A surface that mixes aromatic rings, charged side chains and exposed backbone poses a double chemical problem: a binder must cover the nonpolar parts while compensating the polar groups for the water they lose. The target here, a peptidoglycan binding-like domain-containing protein from Streptomyces, presented such a surface to a helical minibinder of 65 residues. Every structure and binding outcome described below was predicted by computation, and none was measured.

Target sequence: MRLKTLSVRAGLLAATAALGIGSLLAPPATAATPPSTISKGDTGHGVWCVQHAVNNYYKTYYGKSSGPLTEDAAFGTSTADWVAWYQGRYGLHADSVVGKSTGFWIITDDGYYSNYCKAYVPHGSHP

Starting binder, the first baseline: MLEAERERMRREREEFERQIDAIPEEAQARGPGASAARVNELYKKFPHEEPPAMRREREREERRQ

Predicted starting complex, target first:
């Protein structure tokens, strides 16, 4: 699993400005800044987080043991279609692109993995 | 009168949710981007509908009050 957060903490020490030392309890954004968007053609941890959250929401809503997406970390056509569905369920403008607004709900719906996924998914305040 | 209006709103909400949930299944036959356009058009067709996920959040919060 990921020692990336440990590397992030070491990098944080290099940025020891006299301010905000107490805020170092959380991983610094500079070490694992998520991309501004996640969309078709992307791969990696952020895409897995999107797929996992969509599946979790689907399973919760329908009371099922599996969701519609393969969690293969590859943002293909199926992931794009289900992200549009997800955006529709939350009343977001649907564009199959995970920006800060969609990412907020993605992080929420990642459940057990929410803290892990914050490093990879764009997210903002409640939309 | 109020009962009839309440029932009509329930049916409309159920129809809205059925249509939104059908979109990704249909789009797998039609290609990328079609699902997003369908979702946005659906909200234009049903302009008074509260997003289903947000209704659930509001109702959950009301029960805690």
């Amino acid at each position: 699993m990921r020692l990336k957060t440990l590397s992030v903490r070491a990098g944080l020490l290099a940025a020891t400005a006299a301010l905000g030392i107490g805020s170092l309890l959380a991983p610094p954004a500079t070490a694992a800044t998520p991309p501004s968007t996640i969309s078709k053609g992307d791969t990696g941890h952020g895409v897995w987080c999107v797929q996992h959250a969509v599946n979790n929401y689907y399973k919760t809503y329908y009371g099922k043991s599996s969701g519609p997406l393969t969690e293969d970390a590859a943002f293909g056509t199926s992931t794009a279609d289900w992200v549009a569905w997800y955006q529709g369920r939350y009343g977001l403008h649907a564009d199959s692109v995970v920006g800060k607004s969609t990412g907020f709900w993605i992080i929420t719906d990642d459940g057990y993995y929410s803290n892990y996924c914050k490093a990879y998914v764009p997210h903002g305040s409640h939309p | 009168m109020l009962e009839a209006e309440r029932e009509r709103m329930r049916r409309e909400r159920e129809e809205f949710e059925r249509q939104i949930d059908a979109i990704p299944e249909e789009a797998q036959a039609r290609g990328p981007g079609a699902s997003a356009a369908r979702v946005n058009e659906l909200y234009k067709k049903f302009p008074h509908e509260e997003p289903p996920a947000m209704r659930r959040e509001r109702e959950r919060e009301e029960r805690r009050q």

The first variant carried Ala53→Val in the binder's third helix, where alanine lay against target Tyr57, Arg89 and Tyr90 and shared a backbone hydrogen bond with Arg89. Computed binding went down. No reliable pose emerged, so crowding by the branched side chain was only a possible explanation.

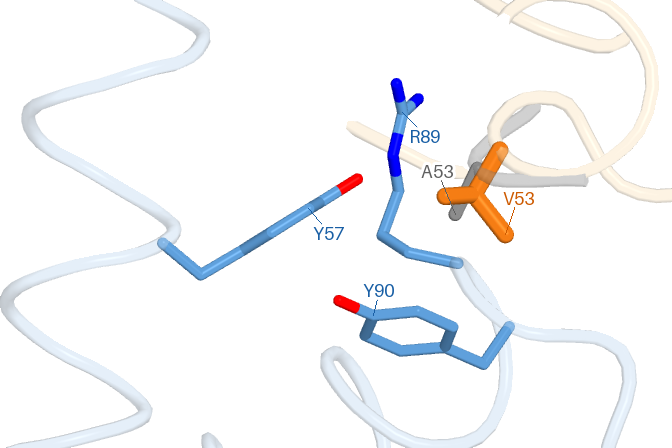
Ala53→Val beside target Tyr57, Arg89 and Tyr90, with the old side chain gray, the new one orange and target residues blue. Here and below, any dashes link polar atoms that lie close in one sampled model; the text goes by what most predictions agree on, which may be fewer bonds.

Pro32→Asn replaced a binder loop residue that rested on target Thr77. The variant was inferior by the score and could not be placed with confidence. Proline may have helped by restraining the loop.

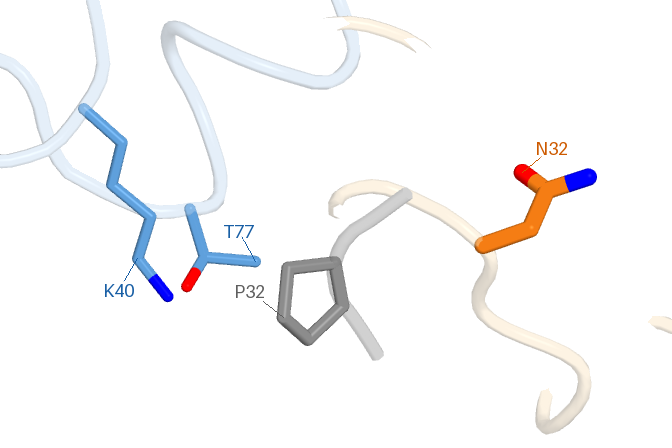
Pro32→Asn, overlaid on the baseline pose, near target Lys40 and Thr77.

In the second helix, Val39→Asn altered the binder's contact with target Ala94. Computed binding fell, and the pose was uncertain. A polar amide was probably a poor substitute for valine against a methyl group.

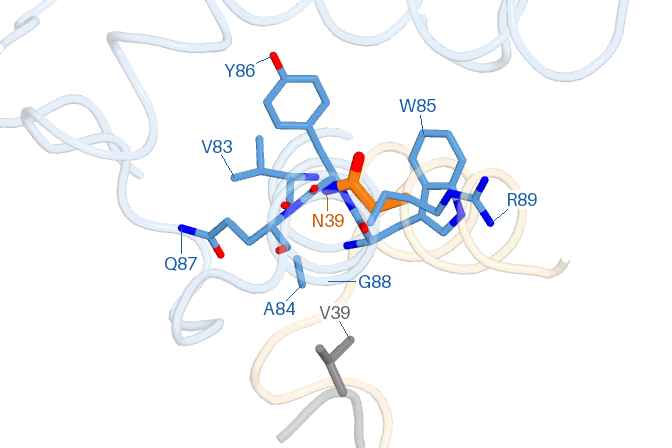
Val39→Asn, overlaid on the baseline pose, with target residues Val83 through Arg89.

Ser35→His/Asn40→Glu/Met54→Tyr changed a serine hydrogen-bonded to target Asp81, an asparagine bonded to the backbone of target Ala94, and a methionine lying on target Tyr90 and Trp105. By the score, the combination was inferior. It gave no dependable structure, and no single edit could be blamed.

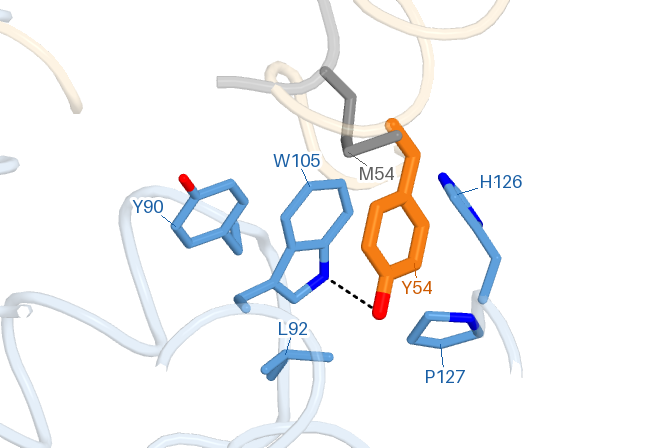
Met54→Tyr near target Tyr90, Trp105 and His126.

Ala27→His enlarged a first-helix residue that only grazed target Asp81. Computed binding went down. With the complex poorly defined, the contacts offered no explanation.

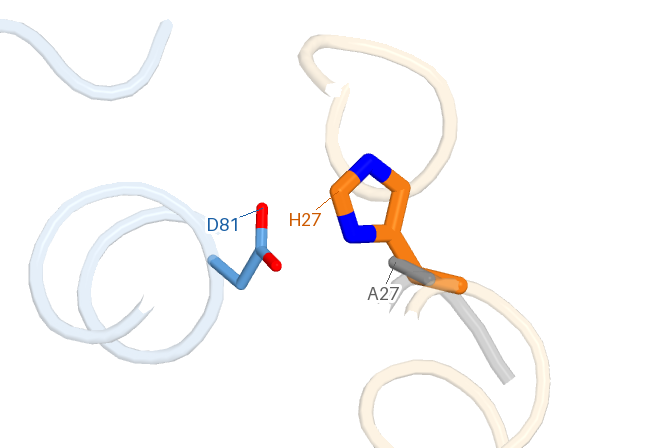
Ala27→His beside target Asp81.

Ile20→Leu/Ser35→Ala/Ala53→Val involved all three helices. Isoleucine had touched target Gly88, serine had bonded to target Asp81, and alanine had sat among target Tyr57, Arg89 and Tyr90. This variant was far superior by the score and became the baseline, with all three edits carried forward. Leucine reached target Arg89 as well as Gly88, binder Ala35 stayed against Asp81 without the hydrogen bond, and valine kept the contacts of its predecessor. Since Ala53→Val alone had been unfavorable, the gain probably came from position 20, position 35 or both. Leucine branches farther from the backbone than isoleucine, which may have suited the aliphatic stem of the arginine.

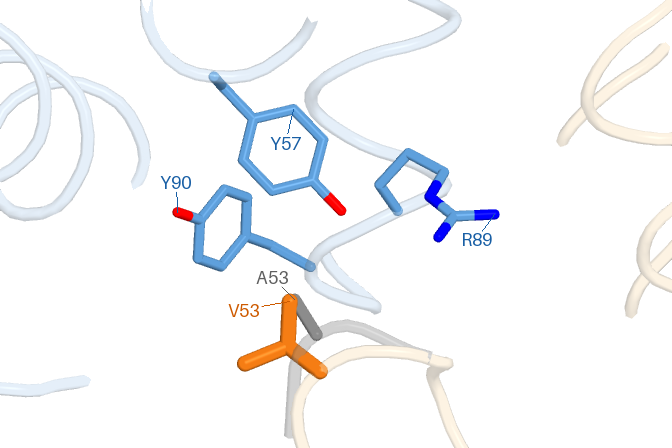
Ala53→Val among target Tyr57, Arg89 and Tyr90.

Asp21→Ser shortened a first-helix residue that hydrogen-bonded to target Tyr62 and Trp85, leaned on that tyrosine, and formed a salt bridge with target Arg89. Computed binding declined. Serine retained only the bond to Tyr62, presumably lacking the reach and charge to engage all three partners.

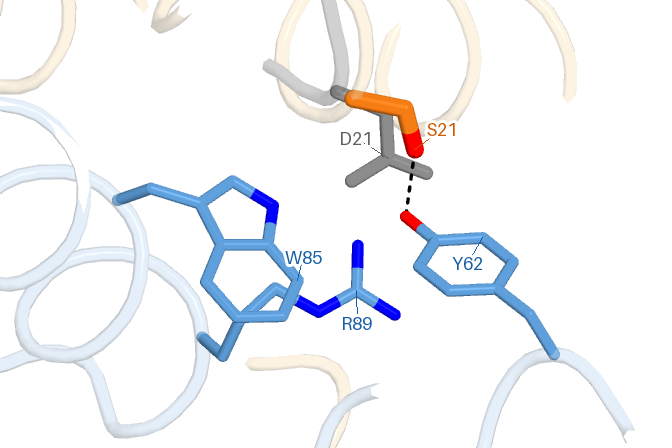
Asp21→Ser with target Tyr62, Trp85 and Arg89.

Asn40→Thr replaced the second-helix amide that lay against target Ala94 and bonded to its backbone. Computed binding went up, and the edit joined the baseline. Threonine merely brushed Ala94, and binder Ala36 lost its own contact with that residue, so the contacts did not explain the gain.

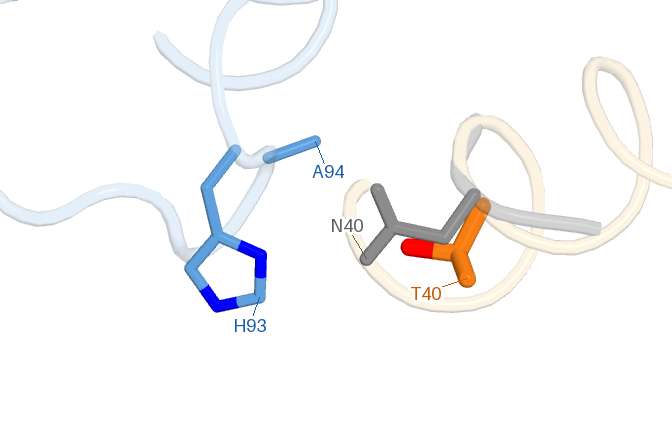
Asn40→Thr beside target His93 and Ala94.

In Leu20→Ser/Tyr43→His/Glu57→Leu, the outgoing leucine had covered target Gly88 and Arg89, the tyrosine had rested on Gly88 and bonded to its backbone, and the glutamate had no consistent partner. The result was far inferior by the score, with no trustworthy pose. Loss of cover around Gly88 was a plausible cause, although the edits were not separated.

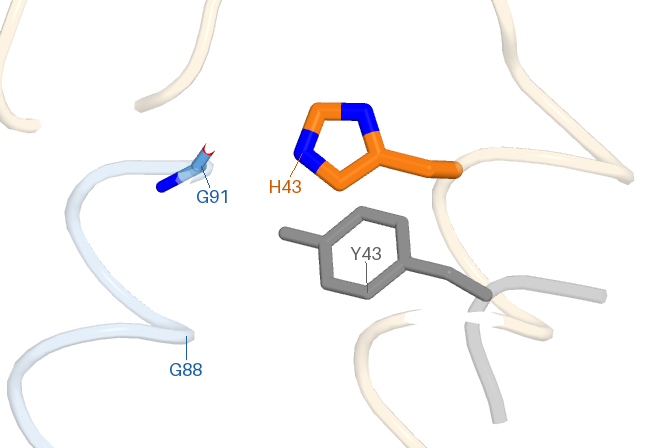
Tyr43→His near target Gly88 and Gly91.

Leu20→Thr changed only the binder residue spanning target Gly88 and Arg89. Computed binding dropped sharply, and the binder's placement was unresolved. Threonine is shorter, more polar and less favorable in a helix than leucine, any of which might have mattered.

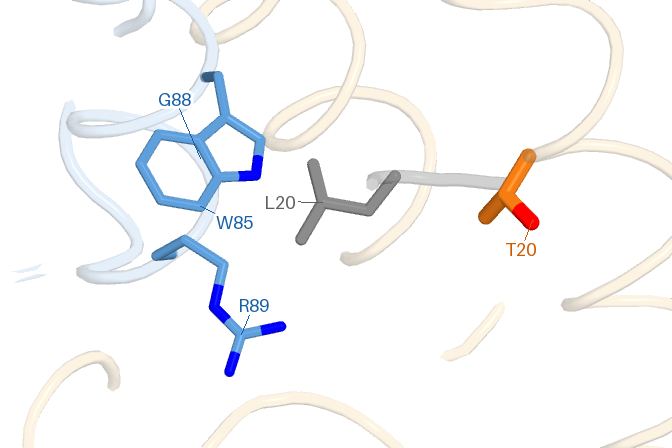
Leu20→Thr, overlaid on the baseline pose, with target Trp85, Gly88 and Arg89.

Val53→Leu lengthened the side chain lodged among target Tyr57, Arg89 and Tyr90. This proved far inferior by the score. No reliable contacts could be read, but the result suggested limited room where the two backbones met.

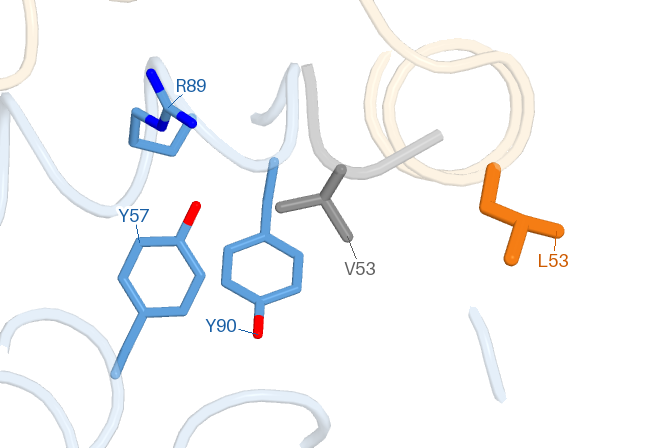
Val53→Leu, overlaid on the baseline pose, among target Tyr57, Arg89 and Tyr90.

Val53→Ala returned the starting residue to the site where valine met the same three target residues. Computed binding rose, and alanine was kept in the baseline. It retained both target tyrosines and the backbone bond to Arg89, though it no longer packed against that arginine, while binder Met54 regained contact with Tyr90. The smaller side chain probably let the helix settle more closely, implying that valine had been a passenger in the earlier triple edit.

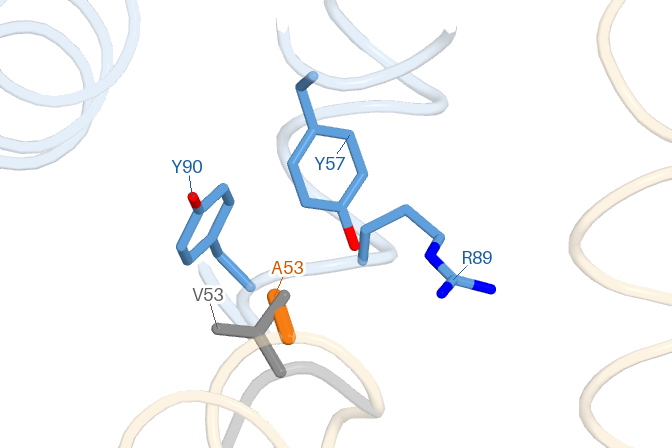
Val53→Ala among target Tyr57, Arg89 and Tyr90.

Ala35→Val added bulk where the second helix rested on target Asp81. Computed binding went down steeply. Valine touched target Ala84 as well as Asp81, but binder Asp21 lost its bond to target Trp85, and binder Ala36 left target Asp95. The larger residue seemed to act as a wedge, gaining a local contact at the expense of others.

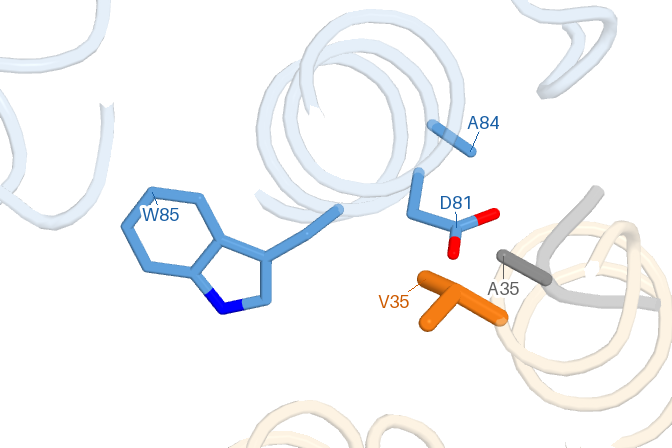
Ala35→Val with target Asp81, Ala84 and Trp85.

Leu20→Lys put a charged side chain where leucine met target Gly88 and Arg89. The variant was far inferior by the score and lacked a well-defined pose. Positive charge beside the arginine was probably unfavorable, and the result agreed with the threonine variant in suggesting a need for nonpolar contact.

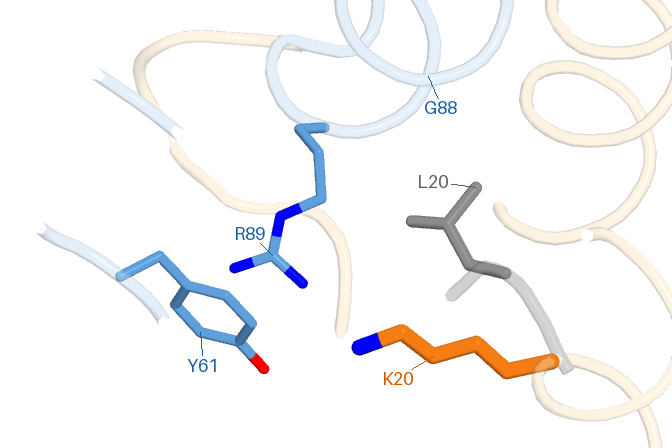
Leu20→Lys, overlaid on the baseline pose, near target Tyr61, Gly88 and Arg89.

Pro24→Ala replaced a first-helix proline lying against target Trp82 and Trp85. A large fall in computed binding followed, leaving the arrangement uncertain. Alanine usually suits a helix better, but here the proline ring may have supplied a surface for the indoles, or a helix shape, that a methyl group could not.

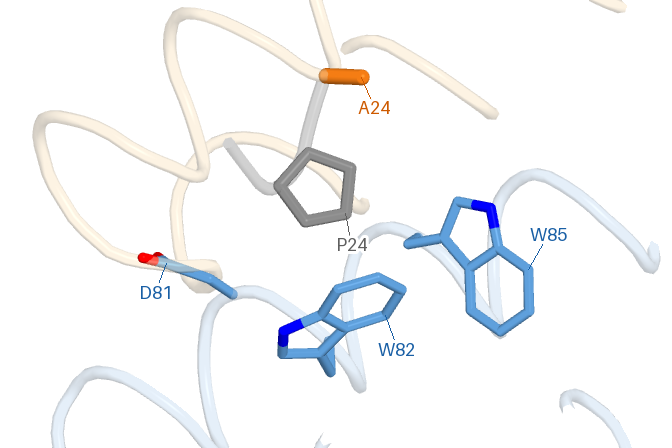
Pro24→Ala, overlaid on the baseline pose, with target Asp81, Trp82 and Trp85.

Pro32→Gln/Tyr43→Ser/Ala53→Trp altered the loop proline, by then just skimming target Lys40, the tyrosine bonded to target Gly88, and the alanine against target Tyr57 and Tyr90. By the score it was far inferior, and no credible complex was obtained. Crowding by tryptophan would fit the other results at position 53, but either accompanying edit could have contributed.

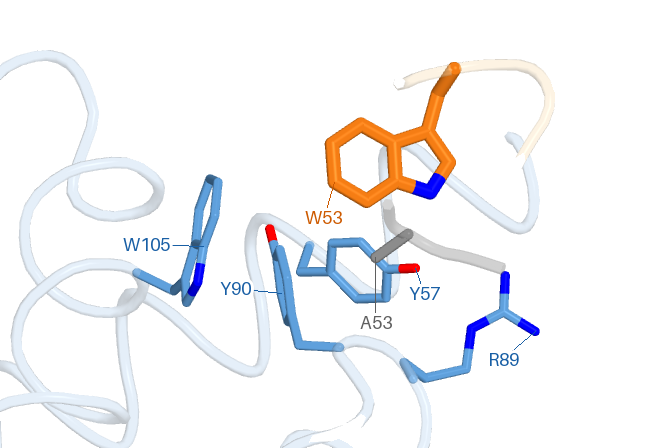
Ala53→Trp, overlaid on the baseline pose, among target Tyr57, Arg89, Tyr90 and Trp105.

Glu17→Val/Pro24→Asn/Ala35→Leu exchanged a glutamate hydrogen-bonded to target Tyr61, the proline on target Trp82 and Trp85, and the alanine on target Asp81. Computed binding went down greatly, and the new contacts could not be assigned. The loss echoed the single edits at positions 24 and 35, while the effect of removing binder Glu17 remained unknown.

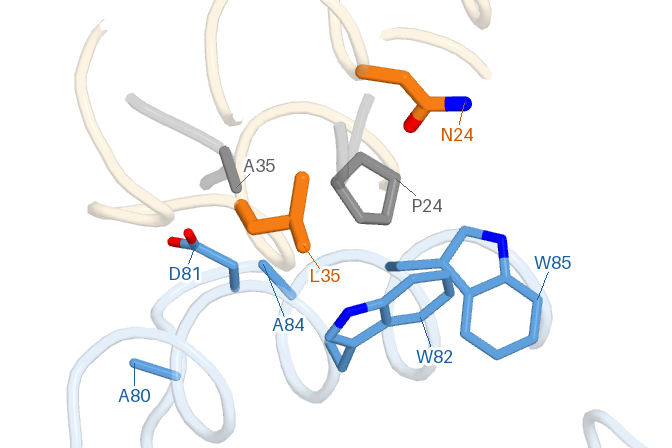
Pro24→Asn/Ala35→Leu near target Asp81, Trp82, Ala84 and Trp85.

The best design overall carried Ile20→Leu/Ser35→Ala/Asn40→Thr. It was far superior to the start by the score, and its interface was predicted with confidence.

Its sequence: MLEAERERMRREREEFERQLDAIPEEAQARGPGAAAARVTELYKKFPHEEPPAMRREREREERRQ

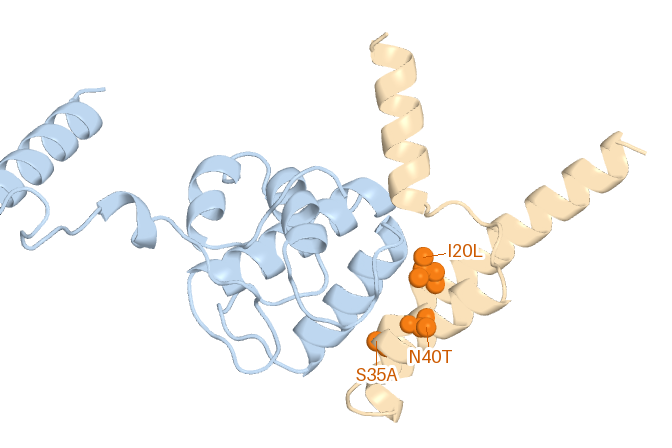
The whole final complex, with the target pale blue, the binder pale orange and the side chains that differ from the start as orange spheres.

The predictions favored a binder fitted closely around the target helix that runs through Asp81, Trp85 and Arg89. On the binder's first helix, this meant a nonpolar leucine at position 20 over target Gly88 and Arg89, a carboxylate at 21 joining target Tyr61, Tyr62, Trp85 and Arg89, and proline at 24 against target Trp82 and Trp85. Small side chains were preferred at binder positions 35 and 53, with alanine at both in the best design. Valine was favored over asparagine at 39, as were threonine at 40 and proline at 32. Binder Glu17 on target Tyr61, binder Tyr43 on target Gly88, and binder Met54 on target Tyr90 and Trp105 extended the interface, although none was edited alone.

The predictions disfavored added bulk at binder positions 35 and 53, polar or positive side chains at 20, and removal of the carboxylate at 21 or the ring at 24. Polar contacts were not equally valuable: the network around binder Asp21 appeared worth preserving, whereas the starting hydrogen bonds at positions 35 and 40 were both absent from the design with the best computed binding.